A phenylalanine on a surface loop marks the binding site of this tyrosine-protein phosphatase from Sellimonas, offering an aromatic face amid charged side chains and glycine-rich loops. The binder is a three-helix miniprotein of 68 residues. All structures and binding effects described here are computed, not measured in experiments.

Target sequence: MIDLHMHILAGMDDGAGSIQEAVRMAEIASDCRVKAVAATCHAHFSPQTREDYVLRYRKQMKRLRAELEKRRIPLKVYSGAEILVDKSTSLLLSEKQIITINGSRYPLIEFPFGVAGETLFREALAFLDYGYTPIIAHPERYDCVKEEYGILYRLYEAGILLQINKGSLLGEFGQRAKKAAFWMLDHCLAHVVASDSHDSVLRTPDLEETARIMELAFGLGSVEILLNENPRRILANREVIRSR

Starting binder: MEKTFTREELLKKIDELLEEAEKFPSLYAKLSRVKYEVKYQSDDSLLAFASKQVRKLKELIEEELKKE

Binder helix 2 runs past that phenylalanine, target Phe113, while helix 3 lies against the target loops bearing Phe173 and Leu202. Each round makes substitutions in the parent sequence, the best binder so far.

## Round 1: positions 26, 30, 37, 46

Ser26 to Ile, Lys30 to Gln, Glu37 to Asp and Leu46 to Glu send computed binding sharply down. The variant has no reliable placement, so only the parent's contacts offer clues. There, Lys30 hydrogen-bonds to the backbone of target Asp14, Gly15 and His198, and Glu37 forms salt bridges with target Arg141 and Arg203. Neutralizing one side chain and shortening the other may disrupt both networks.

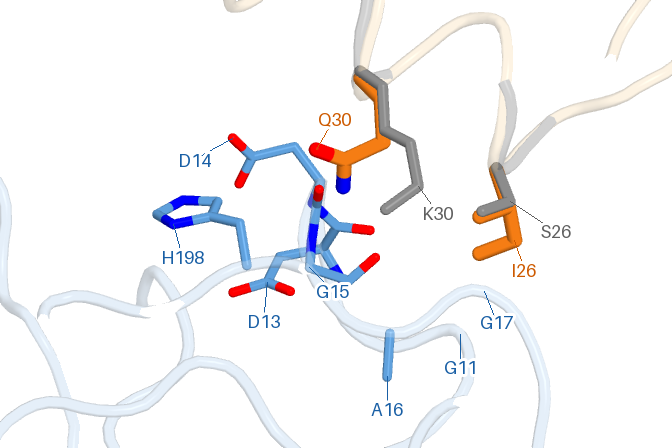
Lys30 to Gln and Ser26 to Ile are overlaid on the parent's pose near target Asp14, Gly17 and His198, with old side chains gray, new ones orange and target residues blue. These views use one predicted model apiece and draw its polar contacts as dashes; the description keeps to bonds found in a majority of the models.

## Round 2: positions 26, 33, 40, 49

With Ser26 to Met, Arg33 to Ile, Tyr40 to Phe and Phe49 to Met, the modelled interface deteriorates. Ile33 rests against target Leu84 and Phe113 but cannot replace arginine's salt bridge to target Glu110. The binder shifts, and its Lys30 trades backbone hydrogen bonds to target Asp14 and Gly15 for other contacts. These polar losses may outweigh the new packing.

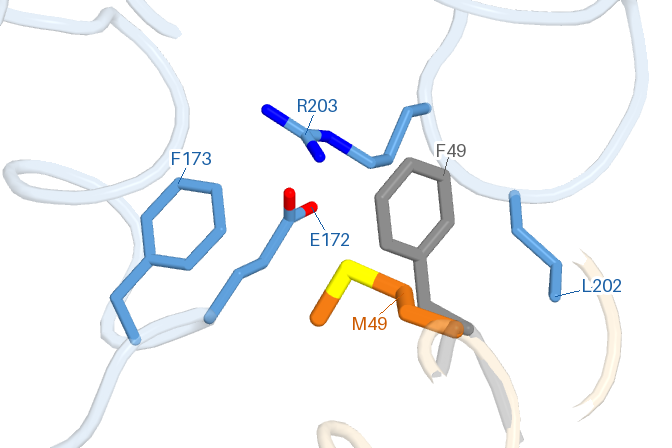
Phe49 to Met is shown near target Phe173 and Leu202, with the parent overlaid on the new pose.

## Round 3: positions 40, 45

Tyr40 to Met and Ser45 to Thr raise computed binding, and both are carried forward. Tyrosine only grazes target Phe113, whereas flexible methionine settles against it, a plausible source of the gain. Thr45 retains serine's hydrogen bond to the backbone of target Gln175. Neither substitution is tested alone.

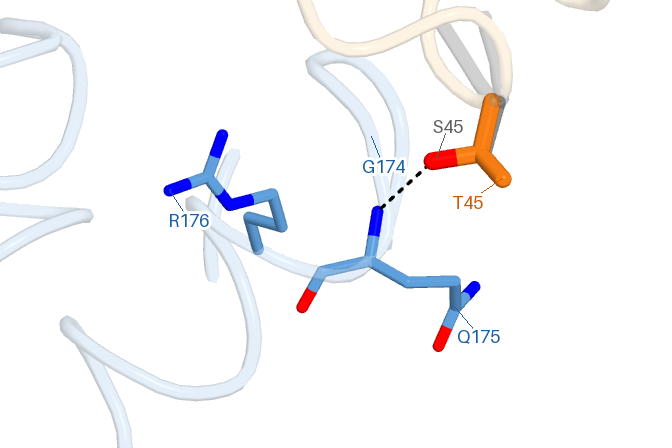
Ser45 to Thr appears beside target Gly174, Gln175 and Arg176.

## Round 4: positions 26, 29, 30, 40

Ser26 to Gly, Ala29 to Leu, Lys30 to Arg and Met40 to Glu leave computed binding about level, so the parent sequence stays. The binder docks differently, with Leu29 against target His44 and Leu84, and Arg30 paired with target Glu110. These contacts may offset Glu40, which gives up packing against target Phe113 and approaches the like-charged target Asp143.

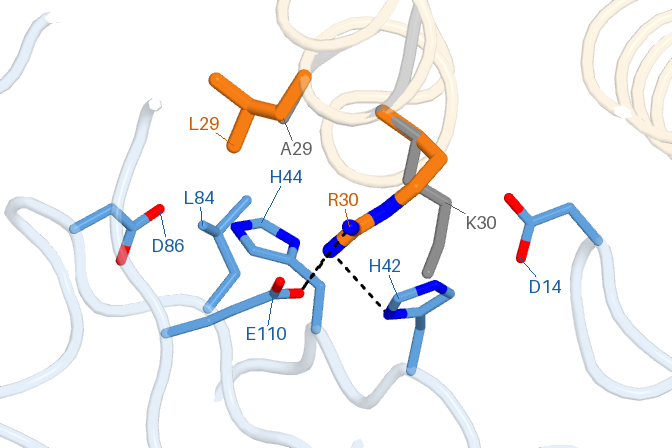
Lys30 to Arg and Ala29 to Leu are shown near target His42, Leu84 and Glu110, with the parent overlaid on the new pose.

## Round 5: positions 10, 26, 46, 56

Leu10 to Ala, Ser26 to Asn, Leu46 to Ala and Lys56 to Tyr improve the modelled interface and enter the parent sequence. Asn26 keeps serine's contact with target Gly17 and adds hydrogen bonds to the backbone of target Asp13 and Gly15. An amide suits such exposed backbone, which may explain the gain.

Ala46 still touches target Phe173, Tyr56 takes over lysine's packing against target Val201 and Leu202, and position 10 has no lasting target contact. The improvement comes despite Lys30 losing its salt bridge to target Glu21.

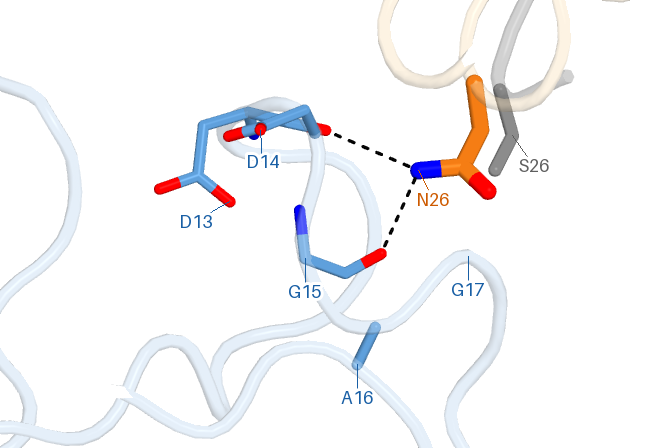
Ser26 to Asn appears beside the target loop from Asp13 to Gly17.

## Round 6: positions 40, 42, 46, 49

The variant with Met40 to Trp, Ser42 to Glu, Ala46 to Lys and Phe49 to Val is expected to be a much weaker binder. Trp40 still meets target Phe113, but Lys46 brings positive charge near target Arg141, and the small Val49 no longer reaches target Leu202 or Arg203. Thr45 also releases target Gln175. Repulsion and lost packing probably both contribute.

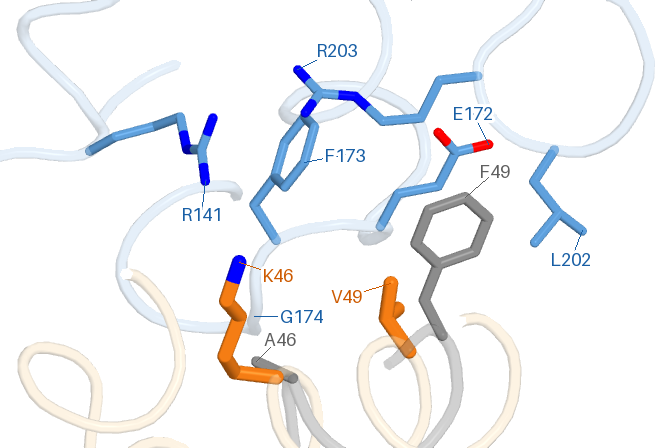
Ala46 to Lys and Phe49 to Val are shown with target Arg141, Phe173 and Leu202.

## Round 7: positions 20, 41, 48

Computed binding goes up with Glu20 to Met, Gln41 to Asn and Ala48 to Pro, and all three are kept. In the binder's loop, Gln41 only brushes target Arg141 and Phe173, while the shorter Asn41 hydrogen-bonds to the latter's backbone. This is the likeliest explanation, since positions 20 and 48 make no persistent target contact, although proline could reshape helix 3.

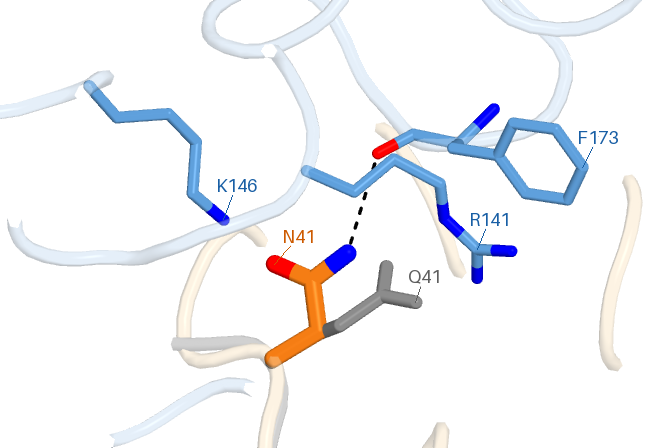
Gln41 to Asn appears near target Arg141, Lys146 and Phe173.

## Round 8: positions 26, 37, 43

After Asn26 to Asp, Glu37 to Asp and Asp43 to Ala, the modelled interface deteriorates severely. The binder sits differently, and none of the new residues holds the target. Aspartate lacks asparagine's hydrogen-bond donor and glutamate's reach, while alanine cannot reproduce the bonds from Asp43 to the backbone of target Gln175 and Arg176. Any of these losses could be responsible.

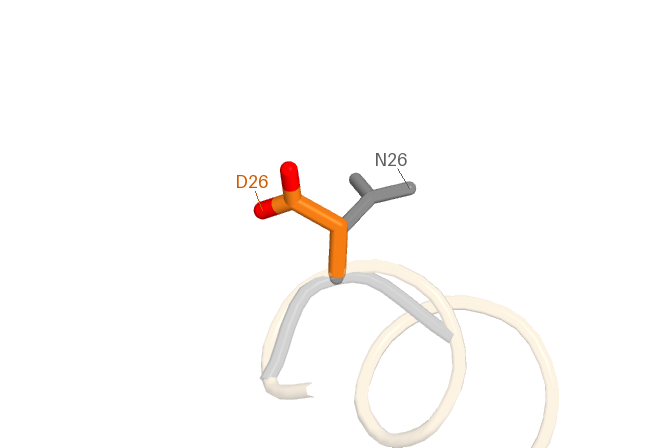
Asn26 to Asp is shown with the parent overlaid on the new pose and no target residue close enough to draw.

## Round 9: positions 30, 37, 45, 49

A design with Lys30 to Val, Glu37 to Phe, Thr45 to Asn and Phe49 to Asn greatly underperforms in silico. No dependable pose emerges, so the cause is uncertain. Hydrophobic residues replace charged contacts on helix 2, while a polar amide replaces the ring that lies against target Leu202, probably mismatching both patches.

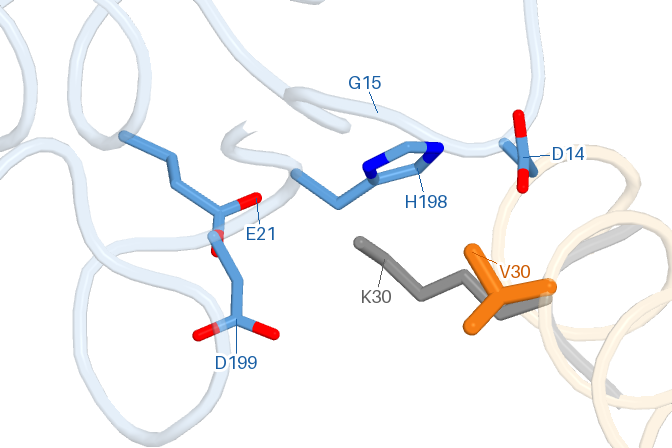
Lys30 to Val is overlaid on the parent's pose near target Asp14, Gly15 and His198.

## Round 10: positions 42, 45, 49, 56

Ser42 to Phe, Thr45 to Asp, Phe49 to Tyr and Tyr56 to Ala lower computed binding. Phe42 gains contact with target Phe173, and Asp45 preserves the bond to target Gln175. However, Tyr49 leaves target Leu202 and Arg203, Ala56 falls short of target Val201, and Glu37 and Met40 separate from target Phe113. The new packing apparently cannot repay these losses.

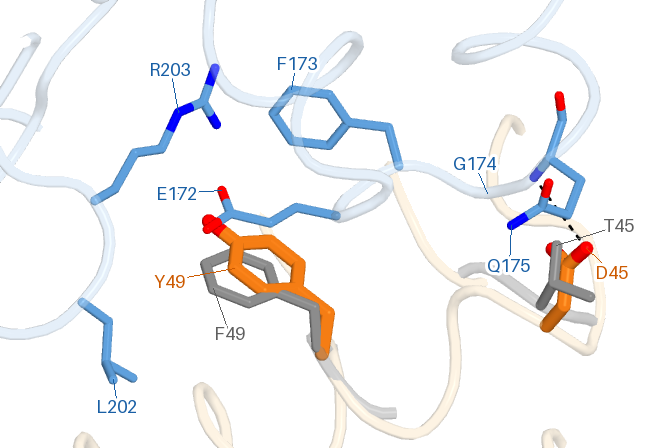
Phe49 to Tyr and Thr45 to Asp appear with target Phe173, Gln175 and Leu202.

## Round 11: positions 29, 37, 43, 56

With Ala29 to Met, Glu37 to Ala, Asp43 to Ser and Tyr56 to Phe, computed binding goes down steeply. Met29 and Phe56 preserve their predecessors' packing, so suspicion falls on the removed carboxylates. Ala37 cannot pair with target Arg141 and Arg203, and Ser43 loses the backbone bonds to target Gln175 and Arg176.

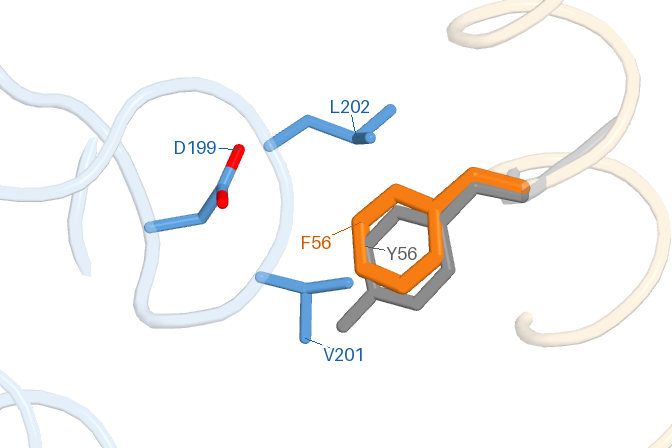
Tyr56 to Phe is shown beside target Asp199, Val201 and Leu202.

## Round 12: positions 26, 33, 49

Asn26 to Met, Arg33 to Leu and Phe49 to Leu are expected to give a far weaker binder. All three still touch the target, but Met26 lacks asparagine's backbone bonds, Leu33 lacks the salt bridge to target Glu110, and Leu49 misses target Leu202 and Arg203. Hydrophobic contact seems a poor replacement for polar pairing along helix 2.

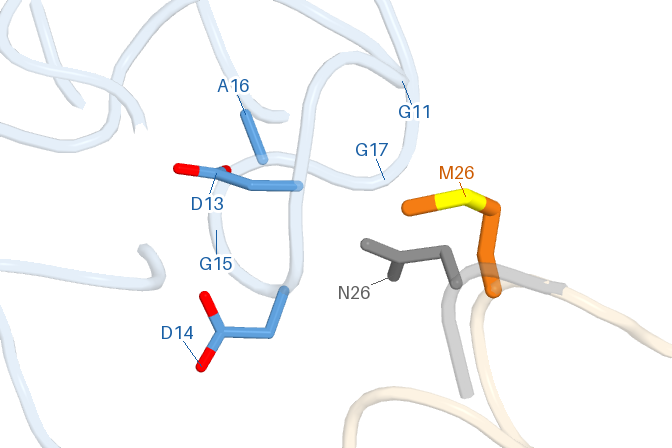
Asn26 to Met appears near target Gly11, Asp13, Gly15 and Gly17.

## Round 13: positions 10, 20, 68

Ala10 to Leu, Met20 to Gln and Glu68 to Gln scarcely alter computed binding and are not kept. None engages the target steadily, before or after. This suggests that positions 10 and 20 contribute little to the gains of rounds 5 and 7.

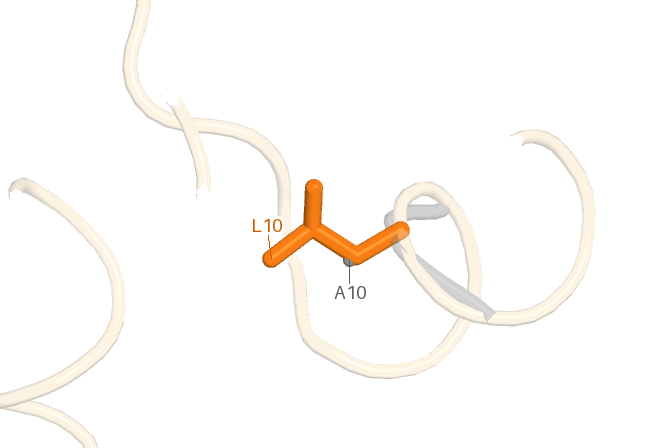
Ala10 to Leu is shown with no target residue near enough to draw.

## Round 14: positions 1, 4, 13, 66

The variant with Met1 to Gln, Thr4 to Ile, Lys13 to Arg and Lys66 to Ala roughly matches the parent sequence in silico and does not replace it. Neither the old nor the new residues maintain target contacts, which probably explains the tolerance.

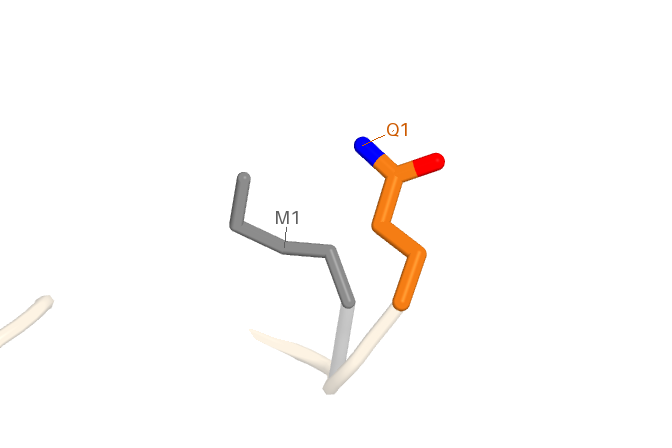
Met1 to Gln appears with no target residue in drawing range.

## Round 15: positions 30, 46, 49

Lys30 to Glu, Ala46 to Asp and Phe49 to Tyr make the modelled interface deteriorate greatly. Glu30 gains a salt bridge to target Arg203 but forfeits lysine's backbone bonds and sits near the like-charged target Asp14. Asp46 only skims target Phe173, and Tyr49 again misses target Arg203. The charge reversal is a likely contributor, though it is not isolated.

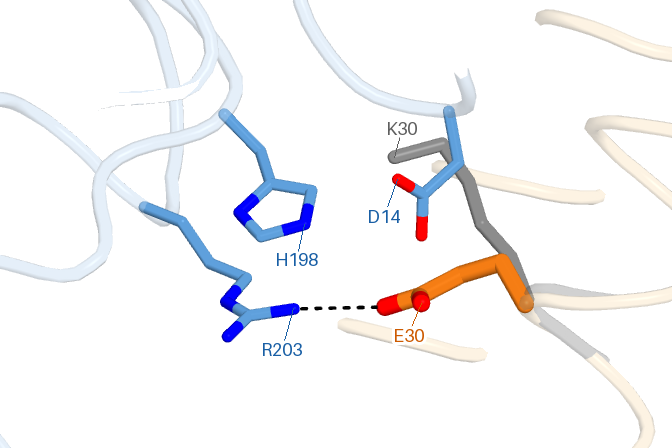
Lys30 to Glu is shown near target Asp14, His198 and Arg203, with the parent overlaid on the new pose.

## What the target asks of a binder

The best design combines the substitutions of rounds 3, 5 and 7. It far outperforms the starting binder in silico, and its interface is predicted with confidence.

Final binder: MEKTFTREEALKKIDELLEMAEKFPNLYAKLSRVKYEVKMNSDDTALPFASKQVRYLKELIEEELKKE

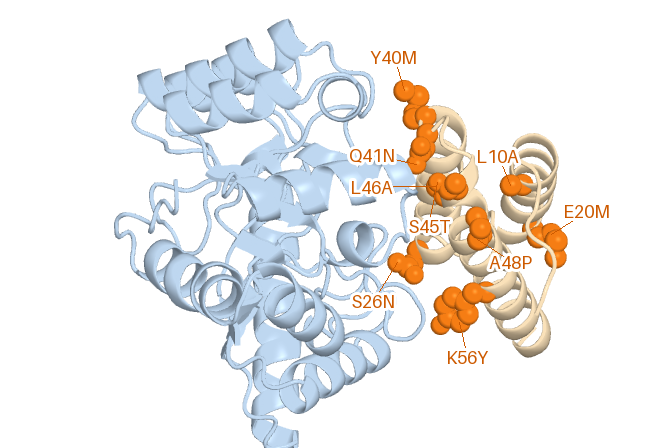
The final complex shows the target in pale blue and the binder in pale orange, with side chains that differ from the start as orange spheres.

The predictions favor polar side chains that engage the target's backbone: the binder's Asn26 and Lys30 around target Gly15, and its Asn41, Asp43 and Thr45 along target Phe173 to Arg176. They also favor complementary charges, with Arg33 facing target Glu110 and Glu37 reaching target Arg141 and Arg203.

For packing, the preferred binder places Tyr36 and Met40 against target Phe113, a nonpolar residue at 46 against target Phe173, and the rings of Phe49 and Tyr56 against target Leu202.

The predictions argue against shortening Glu37, replacing Asp43 or Phe49, putting a charge at 46 or an acid at 30, and making 26 or 33 hydrophobic. Because every round combines substitutions, each of these preferences remains an inference.